# Side-chain replacements in a nanobody against a DUF721 protein

The starting design was a 124-residue nanobody whose three binding loops, the CDRs, rested against a largely helical surface of a DUF721 domain-containing protein from Ilumatobacter. All structures and binding effects described here were predicted by computation, and none was measured.

Target sequence: MDDPVPITRSLDNIMKSLRGTDRIQVGGLFSKWDDAVGAQISAHVKPIKLDKGTLLVEADEAAWATQVKFLSDTIISRLHDVARVDIDRVEVRVKSARRGR

Starting nanobody: DVQLVESGGGLVQPGGSLRLSCAASGFTFSRNLMSWFRQAPGKEREFIGAINEKGRSATYAVSEKGRFTISRDNSKNTLYLQMNSLRPEDTAVYYCAAGLVVSLYNLFGLVDYWGQGTLVTVSS

Folding the sequences together gives this model.
Amino acid sequence: MDDPVPITRSLDNIMKSLRGTDRIQVGGLFSKWDDAVGAQISAHVKPIKLDKGTLLVEADEAAWATQVKFLSDTIISRLHDVARVDIDRVEVRVKSARRGR
Amino acid sequence: DVQLVESGGGLVQPGGSLRLSCAASGFTFSRNLMSWFRQAPGKEREFIGAINEKGRSATYAVSEKGRFTISRDNSKNTLYLQMNSLRPEDTAVYYCAAGLVVSLYNLFGLVDYWGQGTLVTVSS
Repeated sequence: MDDPVPITRSLDNIMKSLRGTDRIQVGGLFSKWDDAVGAQISAHVKPIKLDKGTLLVEADEAAWATQVKFLSDTIISRLHDVARVDIDRVEVRVKSARRGR
Repeated sequence: DVQLVESGGGLVQPGGSLRLSCAASGFTFSRNLMSWFRQAPGKEREFIGAINEKGRSATYAVSEKGRFTISRDNSKNTLYLQMNSLRPEDTAVYYCAAGLVVSLYNLFGLVDYWGQGTLVTVSS
């Protein structure tokens, strides 16, 4: 008998619910972000979190956020090829104006 | 092997128009952001513009906006650059490129592949 926790839930959902794969991918993503996107992007755009296939990144100004939005599909491909991380989409926020700059 | 081959360069008079083509092979063209650059003698390579994988969004260097148009035909694995109102300052070798290209502050990001270049000369 198929395990009632079961077939569709067991494979796909176990991988997601264990979060070990996500945590390993997140660790690989964060450690290889600079290599995947290059020094210019990584100096201005930081990965914040990966949740359910969506990578949230934070740009230090709006112009960089606009660049990242334009580059989203390319970044996803680079993360797959360089960091071995599969993500579905990139969401970008702009860092709030700083206090005491 | 990856090849990006530009064509359509040549001599053109000021005020003229020219269309460049870039034929791509050896990689999946439709999965790659494509861009155009140029390099005049004695100058650094300069970003012109980029077009996303599906060809629905393009960005341009501020100085080029309005005169140049980037397009692509994924069924023909070909990238295009339409150049209008050409000036002597547009004289350069023009390159197509594939990769994660940034268009801010004269930064280029990560170019995976460069083309061979095609010379455009704008002169009376």

Residues were numbered sequentially along each chain, without an antibody numbering scheme. Binder L33 in CDR1 and A50, S57 and T59 in CDR2 gathered around target F70, while binder E53 hydrogen-bonded to target T74. In CDR3, L100 lay against target V37, I41, L71, T74, I75 and R78, and V102, S103 and L104 covered the region around target W64 and Q67. Each candidate was made from, and compared with, the best design up to that point, called the parent.

## E53L and L104P

The first candidate combined two replacements. Binder E53 had hydrogen-bonded to the backbone and side chain of target T74, close to the like-charged D73, and binder L104 had rested on target A63, W64 and Q67. Predicted affinity decreased, and no reliable pose emerged. Lost hydrogen bonds or a proline-distorted CDR3 could each have been responsible.

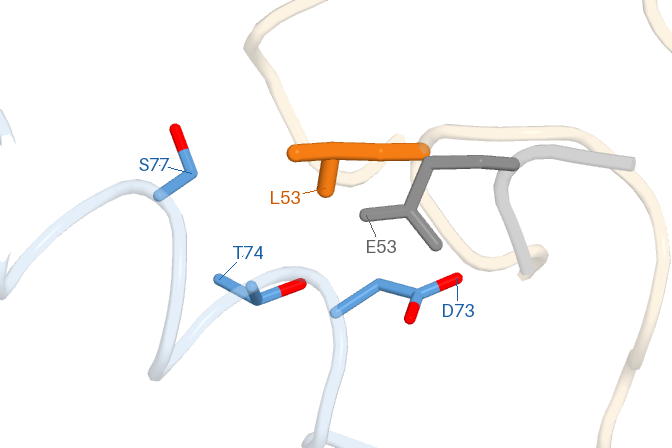
E53L near target D73, T74 and S77, with the old side chain gray, the new one orange and target residues blue. Only one of the repeated predictions is pictured each time, with dashes for its possible hydrogen bonds; the discussion ignores those that don't recur across predictions.

## L33K

Lysine replaced the CDR1 leucine that touched target F70 and T74. A large decrease in predicted affinity followed. The nanobody could not be placed with confidence, plausibly because a charged group would have to shed water to occupy this nonpolar contact.

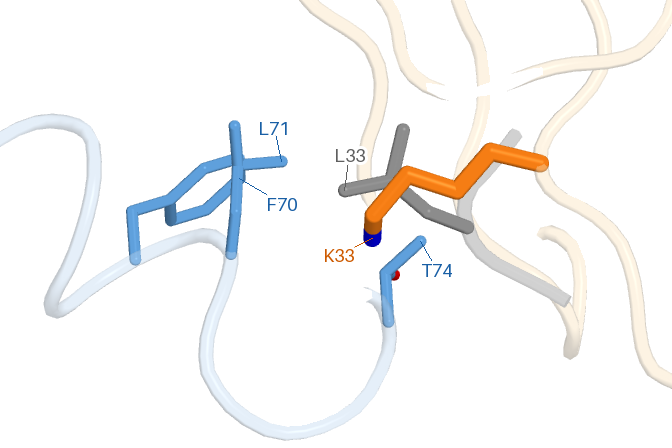
L33K beside target F70, L71 and T74.

## N52A and L107D

N52 in CDR2, which only grazed target F70, became alanine, and L107 in CDR3, which lay against target Q40 and W64, became aspartate. Predicted affinity increased greatly, and this candidate became the parent.

A52 remained marginal, and D107 found no stable partner. Binder L110 also lost its contact with target V37, and binder D112 its salt bridge to target R78. The contacts therefore did not explain the gain, and this comparison alone could not assign it to either replacement.

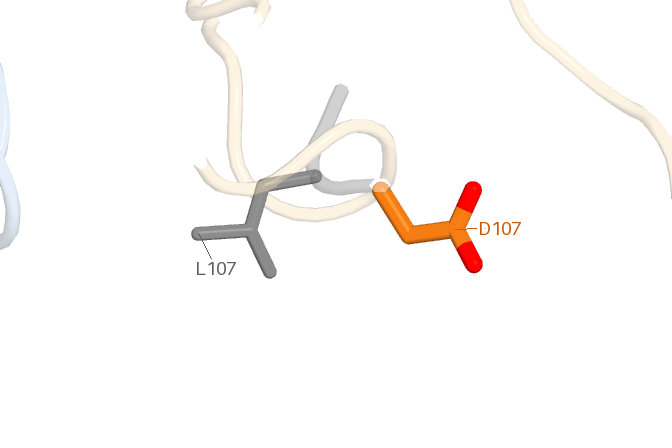
L107D, with the old binder laid onto the new pose.

## A50D

The methyl group of A50 in CDR2 had touched target F70. With aspartate there, predicted affinity decreased sharply. No dependable pose was obtained, but a carboxylate pressed against an aromatic ring would probably lose hydration without gaining a good partner.

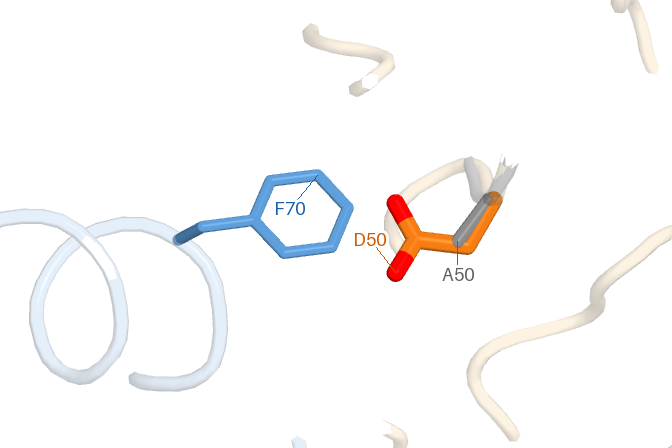
A50D beside target F70, with the variant laid onto the earlier design's pose.

## A50M and L104F

Two nonpolar binder residues were enlarged together: A50, against target F70, and L104, against target A63, W64 and Q67. The pair strongly decreased predicted affinity. Both new side chains kept those neighbours, but the parent's backbone hydrogen bond from position 104 to target Q67 disappeared. Extra bulk at either site may have disturbed the fit.

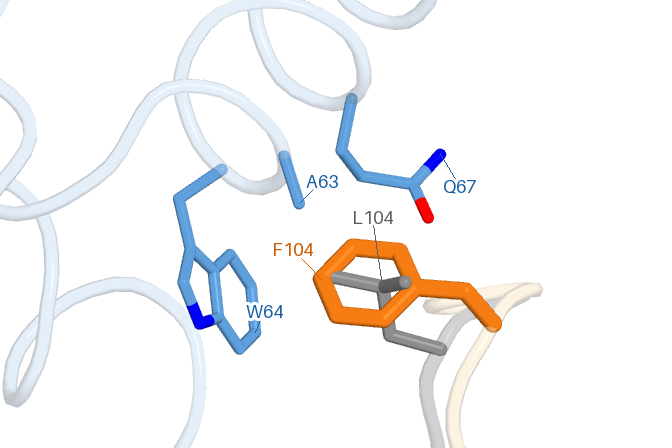
L104F among target A63, W64 and Q67.

## E53H

Histidine took the place of binder E53, which in this parent lay against target D73 and T74 and hydrogen-bonded to the latter. Predicted affinity fell steeply, and the pose was uncertain. Any relief from separating two negative charges was apparently outweighed, perhaps because the ring could not reproduce the glutamate's hydrogen bonds.

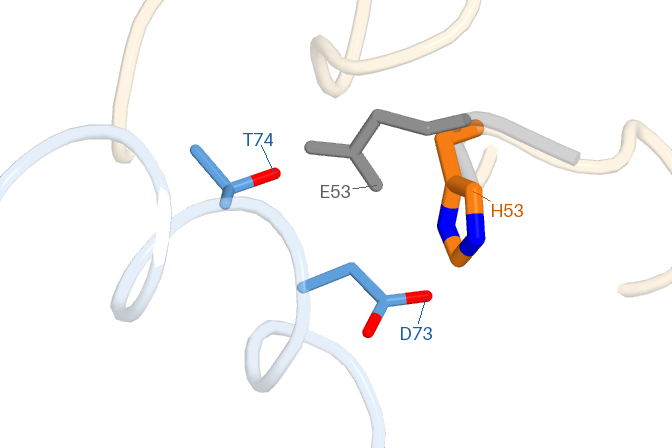
E53H beside target D73 and T74.

## V102A and L104K

In CDR3, V102, which touched target I41 and W64, was shortened to alanine, and L104, which covered target A63, W64 and Q67, became lysine. The result was a large decrease in predicted affinity, with no trustworthy pose. Both replacements could have weakened the hydrophobic cover over target W64, although their effects were not separated.

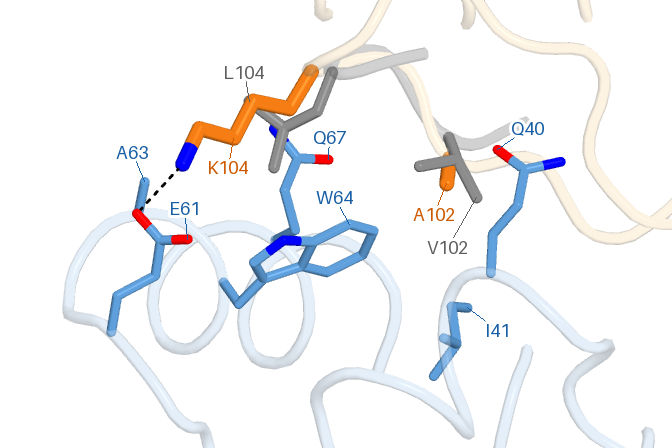
L104K and V102A with target Q40, I41, E61, A63, W64 and Q67.

## T59Y

T59, one of the CDR2 residues bordering target F70, was exchanged for tyrosine. Predicted affinity decreased greatly. Y59 still touched F70, so the contacts offered no clear cause. Although aromatic rings often pair well, this one may have been too large for the space.

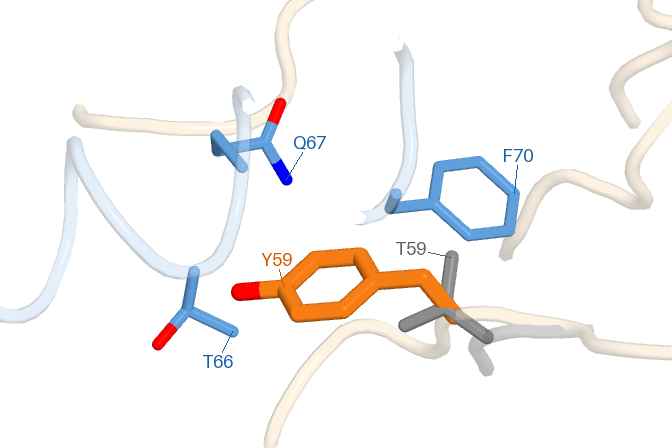
T59Y near target T66, Q67 and F70.

## L104V

Binder L104 alone was changed, putting valine where leucine had met target A63, W64 and Q67. Predicted affinity dropped far below that of the parent. Valine retained the same neighbours and the backbone hydrogen bond to target Q67. Hydrophobicity was thus seemingly insufficient: valine is shorter and branches nearer the backbone, and it may have filled the site less well.

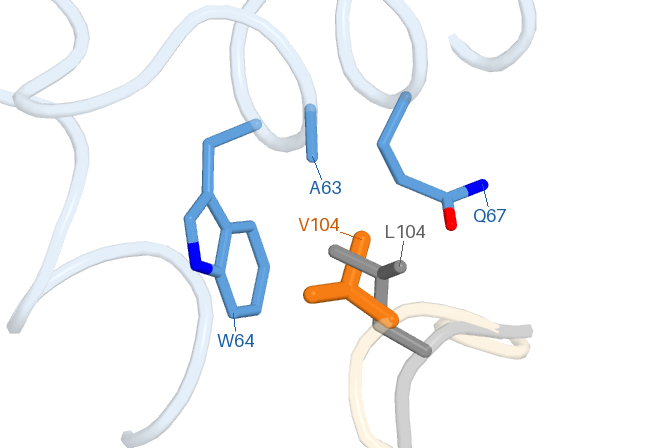
L104V among target A63, W64 and Q67.

## E53L

Leucine, now as a single replacement, stood in for the binder glutamate next to target D73 and T74. The decrease in predicted affinity was large. L53 touched both residues but made no hydrogen bonds, while binder D112 regained its salt bridge to target R78. The bonds to T74 appeared to be worth more than that bridge and the removal of charge repulsion together.

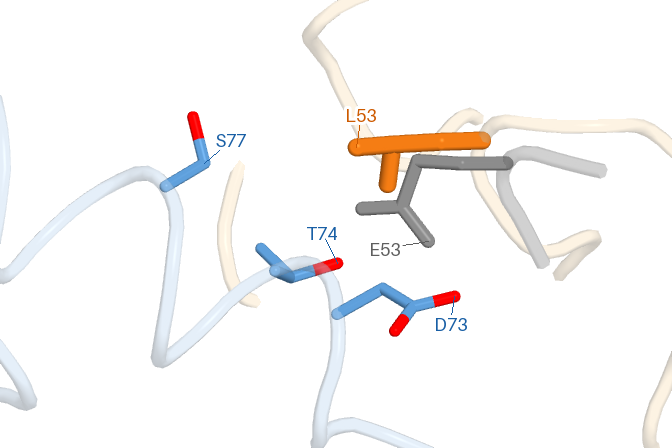
E53L beside target D73, T74 and S77.

## S103Q

S103 in CDR3 had hydrogen-bonded to target Q67 through both backbone and side chain. Replacing it with glutamine decreased predicted affinity. Q103 scarcely reached Q67, although the salt bridge from binder D112 to target R78 returned. The longer side chain, while still polar, probably could not adopt the close geometry of serine.

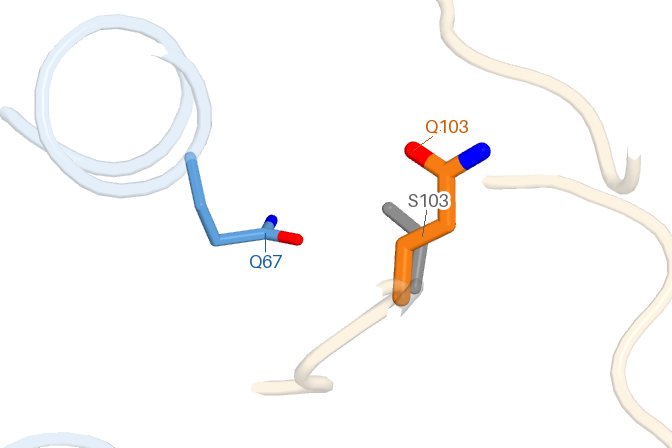
S103Q beside target Q67.

## R31Y

In this parent, R31 in CDR1 formed a salt bridge with target D81. Tyrosine at this position brought a steep decrease in predicted affinity. Y31 merely brushed target S77, and the loss of a positive charge near an acidic stretch of the target was one possible cause.

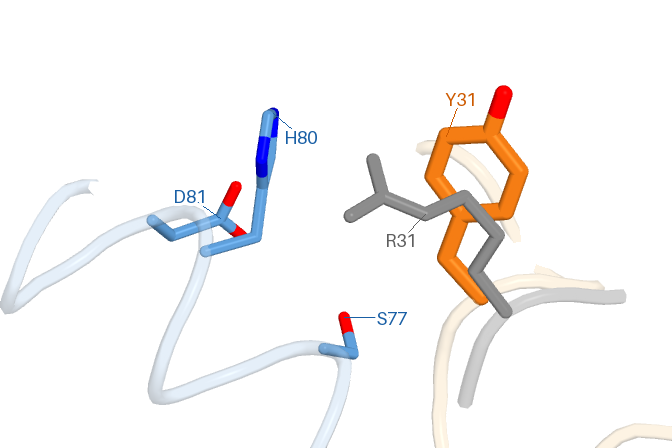
R31Y near target S77, H80 and D81.

## E53L and Y105P

Leucine again replaced binder E53, the hydrogen-bonding partner of target T74, while proline replaced Y105 in CDR3, which leaned on target W64. Predicted affinity decreased heavily, and no pose could be assigned with confidence. Since E53L alone had caused a large loss, the result said little about proline.

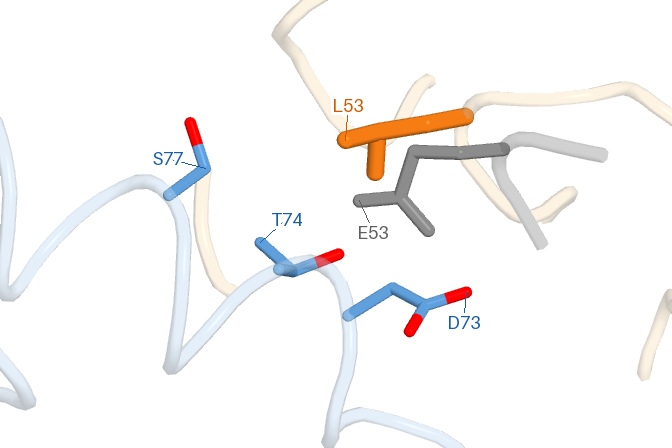
E53L with target D73, T74 and S77.

## Y105G

Glycine removed the side chain of binder Y105, whose ring had contacted target W64. Predicted affinity increased, and the replacement was carried forward. G105 only skimmed target Q40, but binder L110 recovered its contact with target V37. The ring was evidently dispensable, and the backbone freedom of glycine may have helped CDR3 settle.

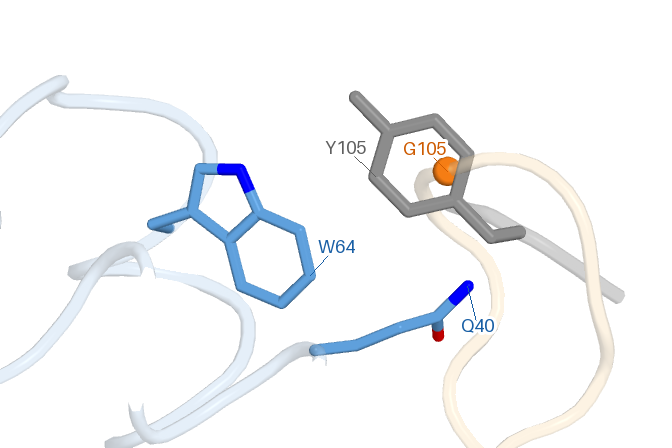
Y105G near target Q40 and W64.

## A52N

Binder A52, at the fringe of target F70, was returned to the original asparagine. Predicted affinity was essentially unchanged, and the parent kept alanine. N52 was just as peripheral. This indifference suggested that L107D had supplied the gain in the earlier pair.

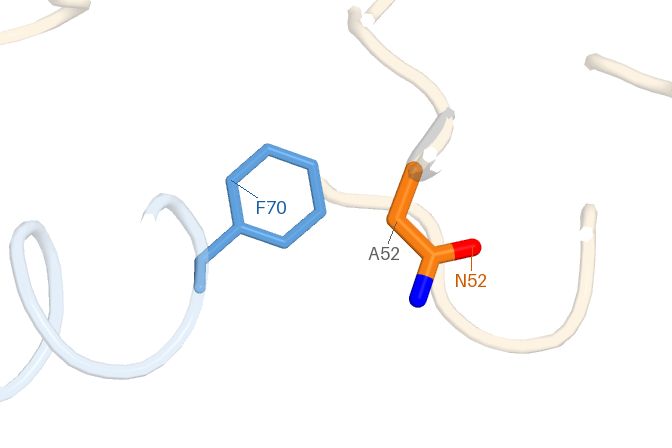
A52N beside target F70.

## R31G

Binder R31, which in the current parent only grazed target S77, was replaced by glycine. Predicted affinity decreased by a wide margin. G31 made the same faint contact, so the interface did not account for the loss. Arginine may have offered longer-range attraction or supported the shape of CDR1 in a way that neither glycine nor tyrosine could.

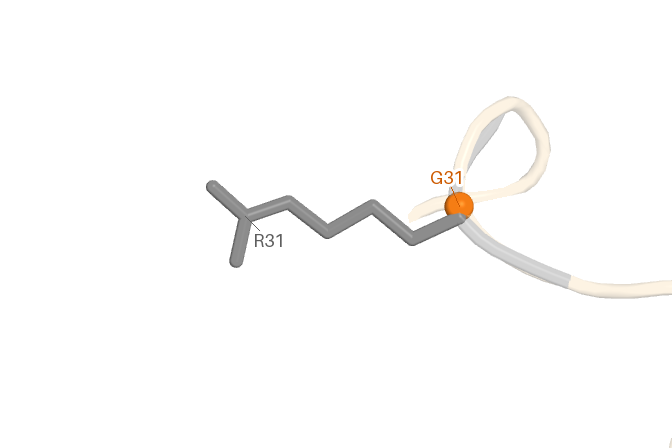
R31G in close-up.

## G109S

Serine replaced G109, a CDR3 residue that had hardly met target Q40. An increase in predicted affinity made this candidate the new parent. S109 had no lasting contact with the target, but packing shifted elsewhere: binder L33 gained target L71 and binder L104 packed against target Q67, while binder L100 lost target I41 and binder L110 lost target G38. The benefit was probably indirect, perhaps through a change in the loop's preferred shape.

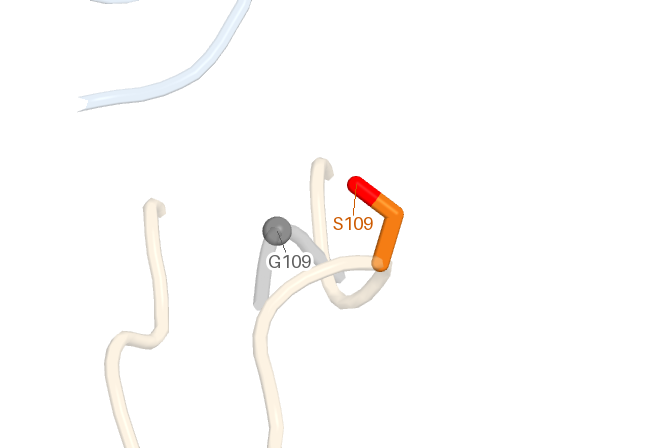
G109S, with the old binder laid onto the new pose.

## L104D

Aspartate was substituted for binder L104, which rested on target A63, W64 and Q67 and bonded to Q67 through its backbone. Predicted affinity fell sharply. D104 kept only a glancing contact with Q67, and binder L100 lost target L71. A short, charged side chain presumably could not cover this largely nonpolar patch, in keeping with a need for leucine's size and shape.

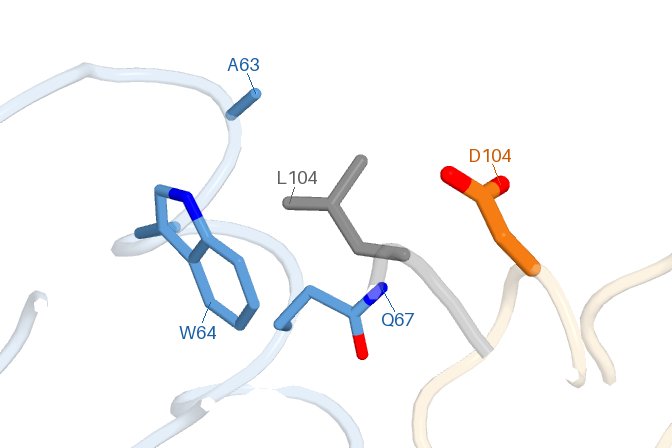
L104D near target A63, W64 and Q67.

## E53R

Arginine reversed the charge of binder E53, which sat beside target D73 and hydrogen-bonded to target T74. Predicted affinity decreased greatly. R53 formed no salt bridge with D73 and only brushed target S77, and binder L33 lost target L71. As with histidine and leucine, the likeliest cost was the loss of the hydrogen bonds to T74.

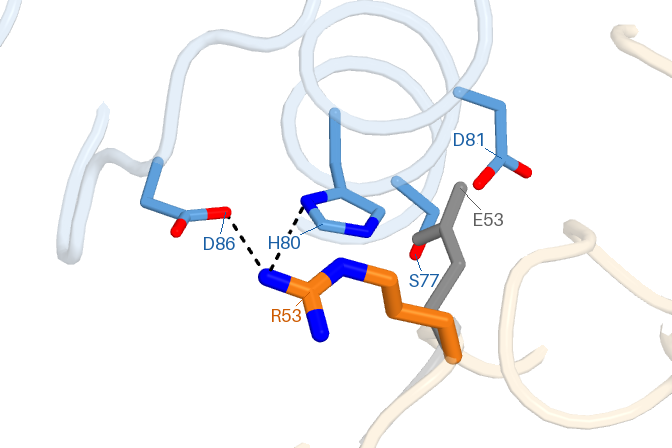
E53R with target S77, H80, D81 and D86, the old binder laid onto the new pose.

## N52A, Y105G, L107D and G109S together

The best design of the series carried N52A, Y105G, L107D and G109S. Its predicted affinity was far higher than that of the starting nanobody, and its interface was modelled with confidence. Binder D107 now lay against target Q40, the only replaced residue among the main contacts.

Final nanobody: DVQLVESGGGLVQPGGSLRLSCAASGFTFSRNLMSWFRQAPGKEREFIGAIAEKGRSATYAVSEKGRFTISRDNSKNTLYLQMNSLRPEDTAVYYCAAGLVVSLGNDFSLVDYWGQGTLVTVSS

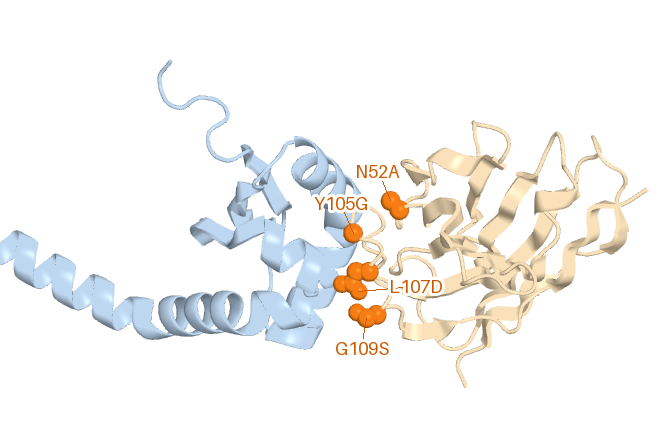
The whole final complex, with the target pale blue, the binder pale orange and the side chains that differ from the start as orange spheres.

## What the predictions favored against this target

The predictions favored a close fit around two aromatic target residues. Target F70 was met by binder L33, A50, S57 and T59, a leucine and small uncharged side chains. Charge at 33 or 50 and tyrosine at 59 were strongly disfavored. Target W64 was covered by binder V102 and L104, and at 104 even valine was a poor substitute for leucine. Binder L100 lay across target V37, L71, T74 and R78, but it was never varied, and V102 was never varied alone, so their preference for aliphatic side chains rested mainly on the modelled contacts.

The favored polar partners were glutamate at binder position 53 for target T74, despite the nearby target D73, and serine at 103 for target Q67. Arginine was preferred at binder position 31 even when it made little direct contact. The increases in predicted affinity came from the edge of the interface in CDR3, with glycine at 105, serine at 109 and probably aspartate at 107. The predictions thus favored small or polar residues along that edge, and argued against adding charge or bulk to the central contacts or giving up their hydrogen bonds.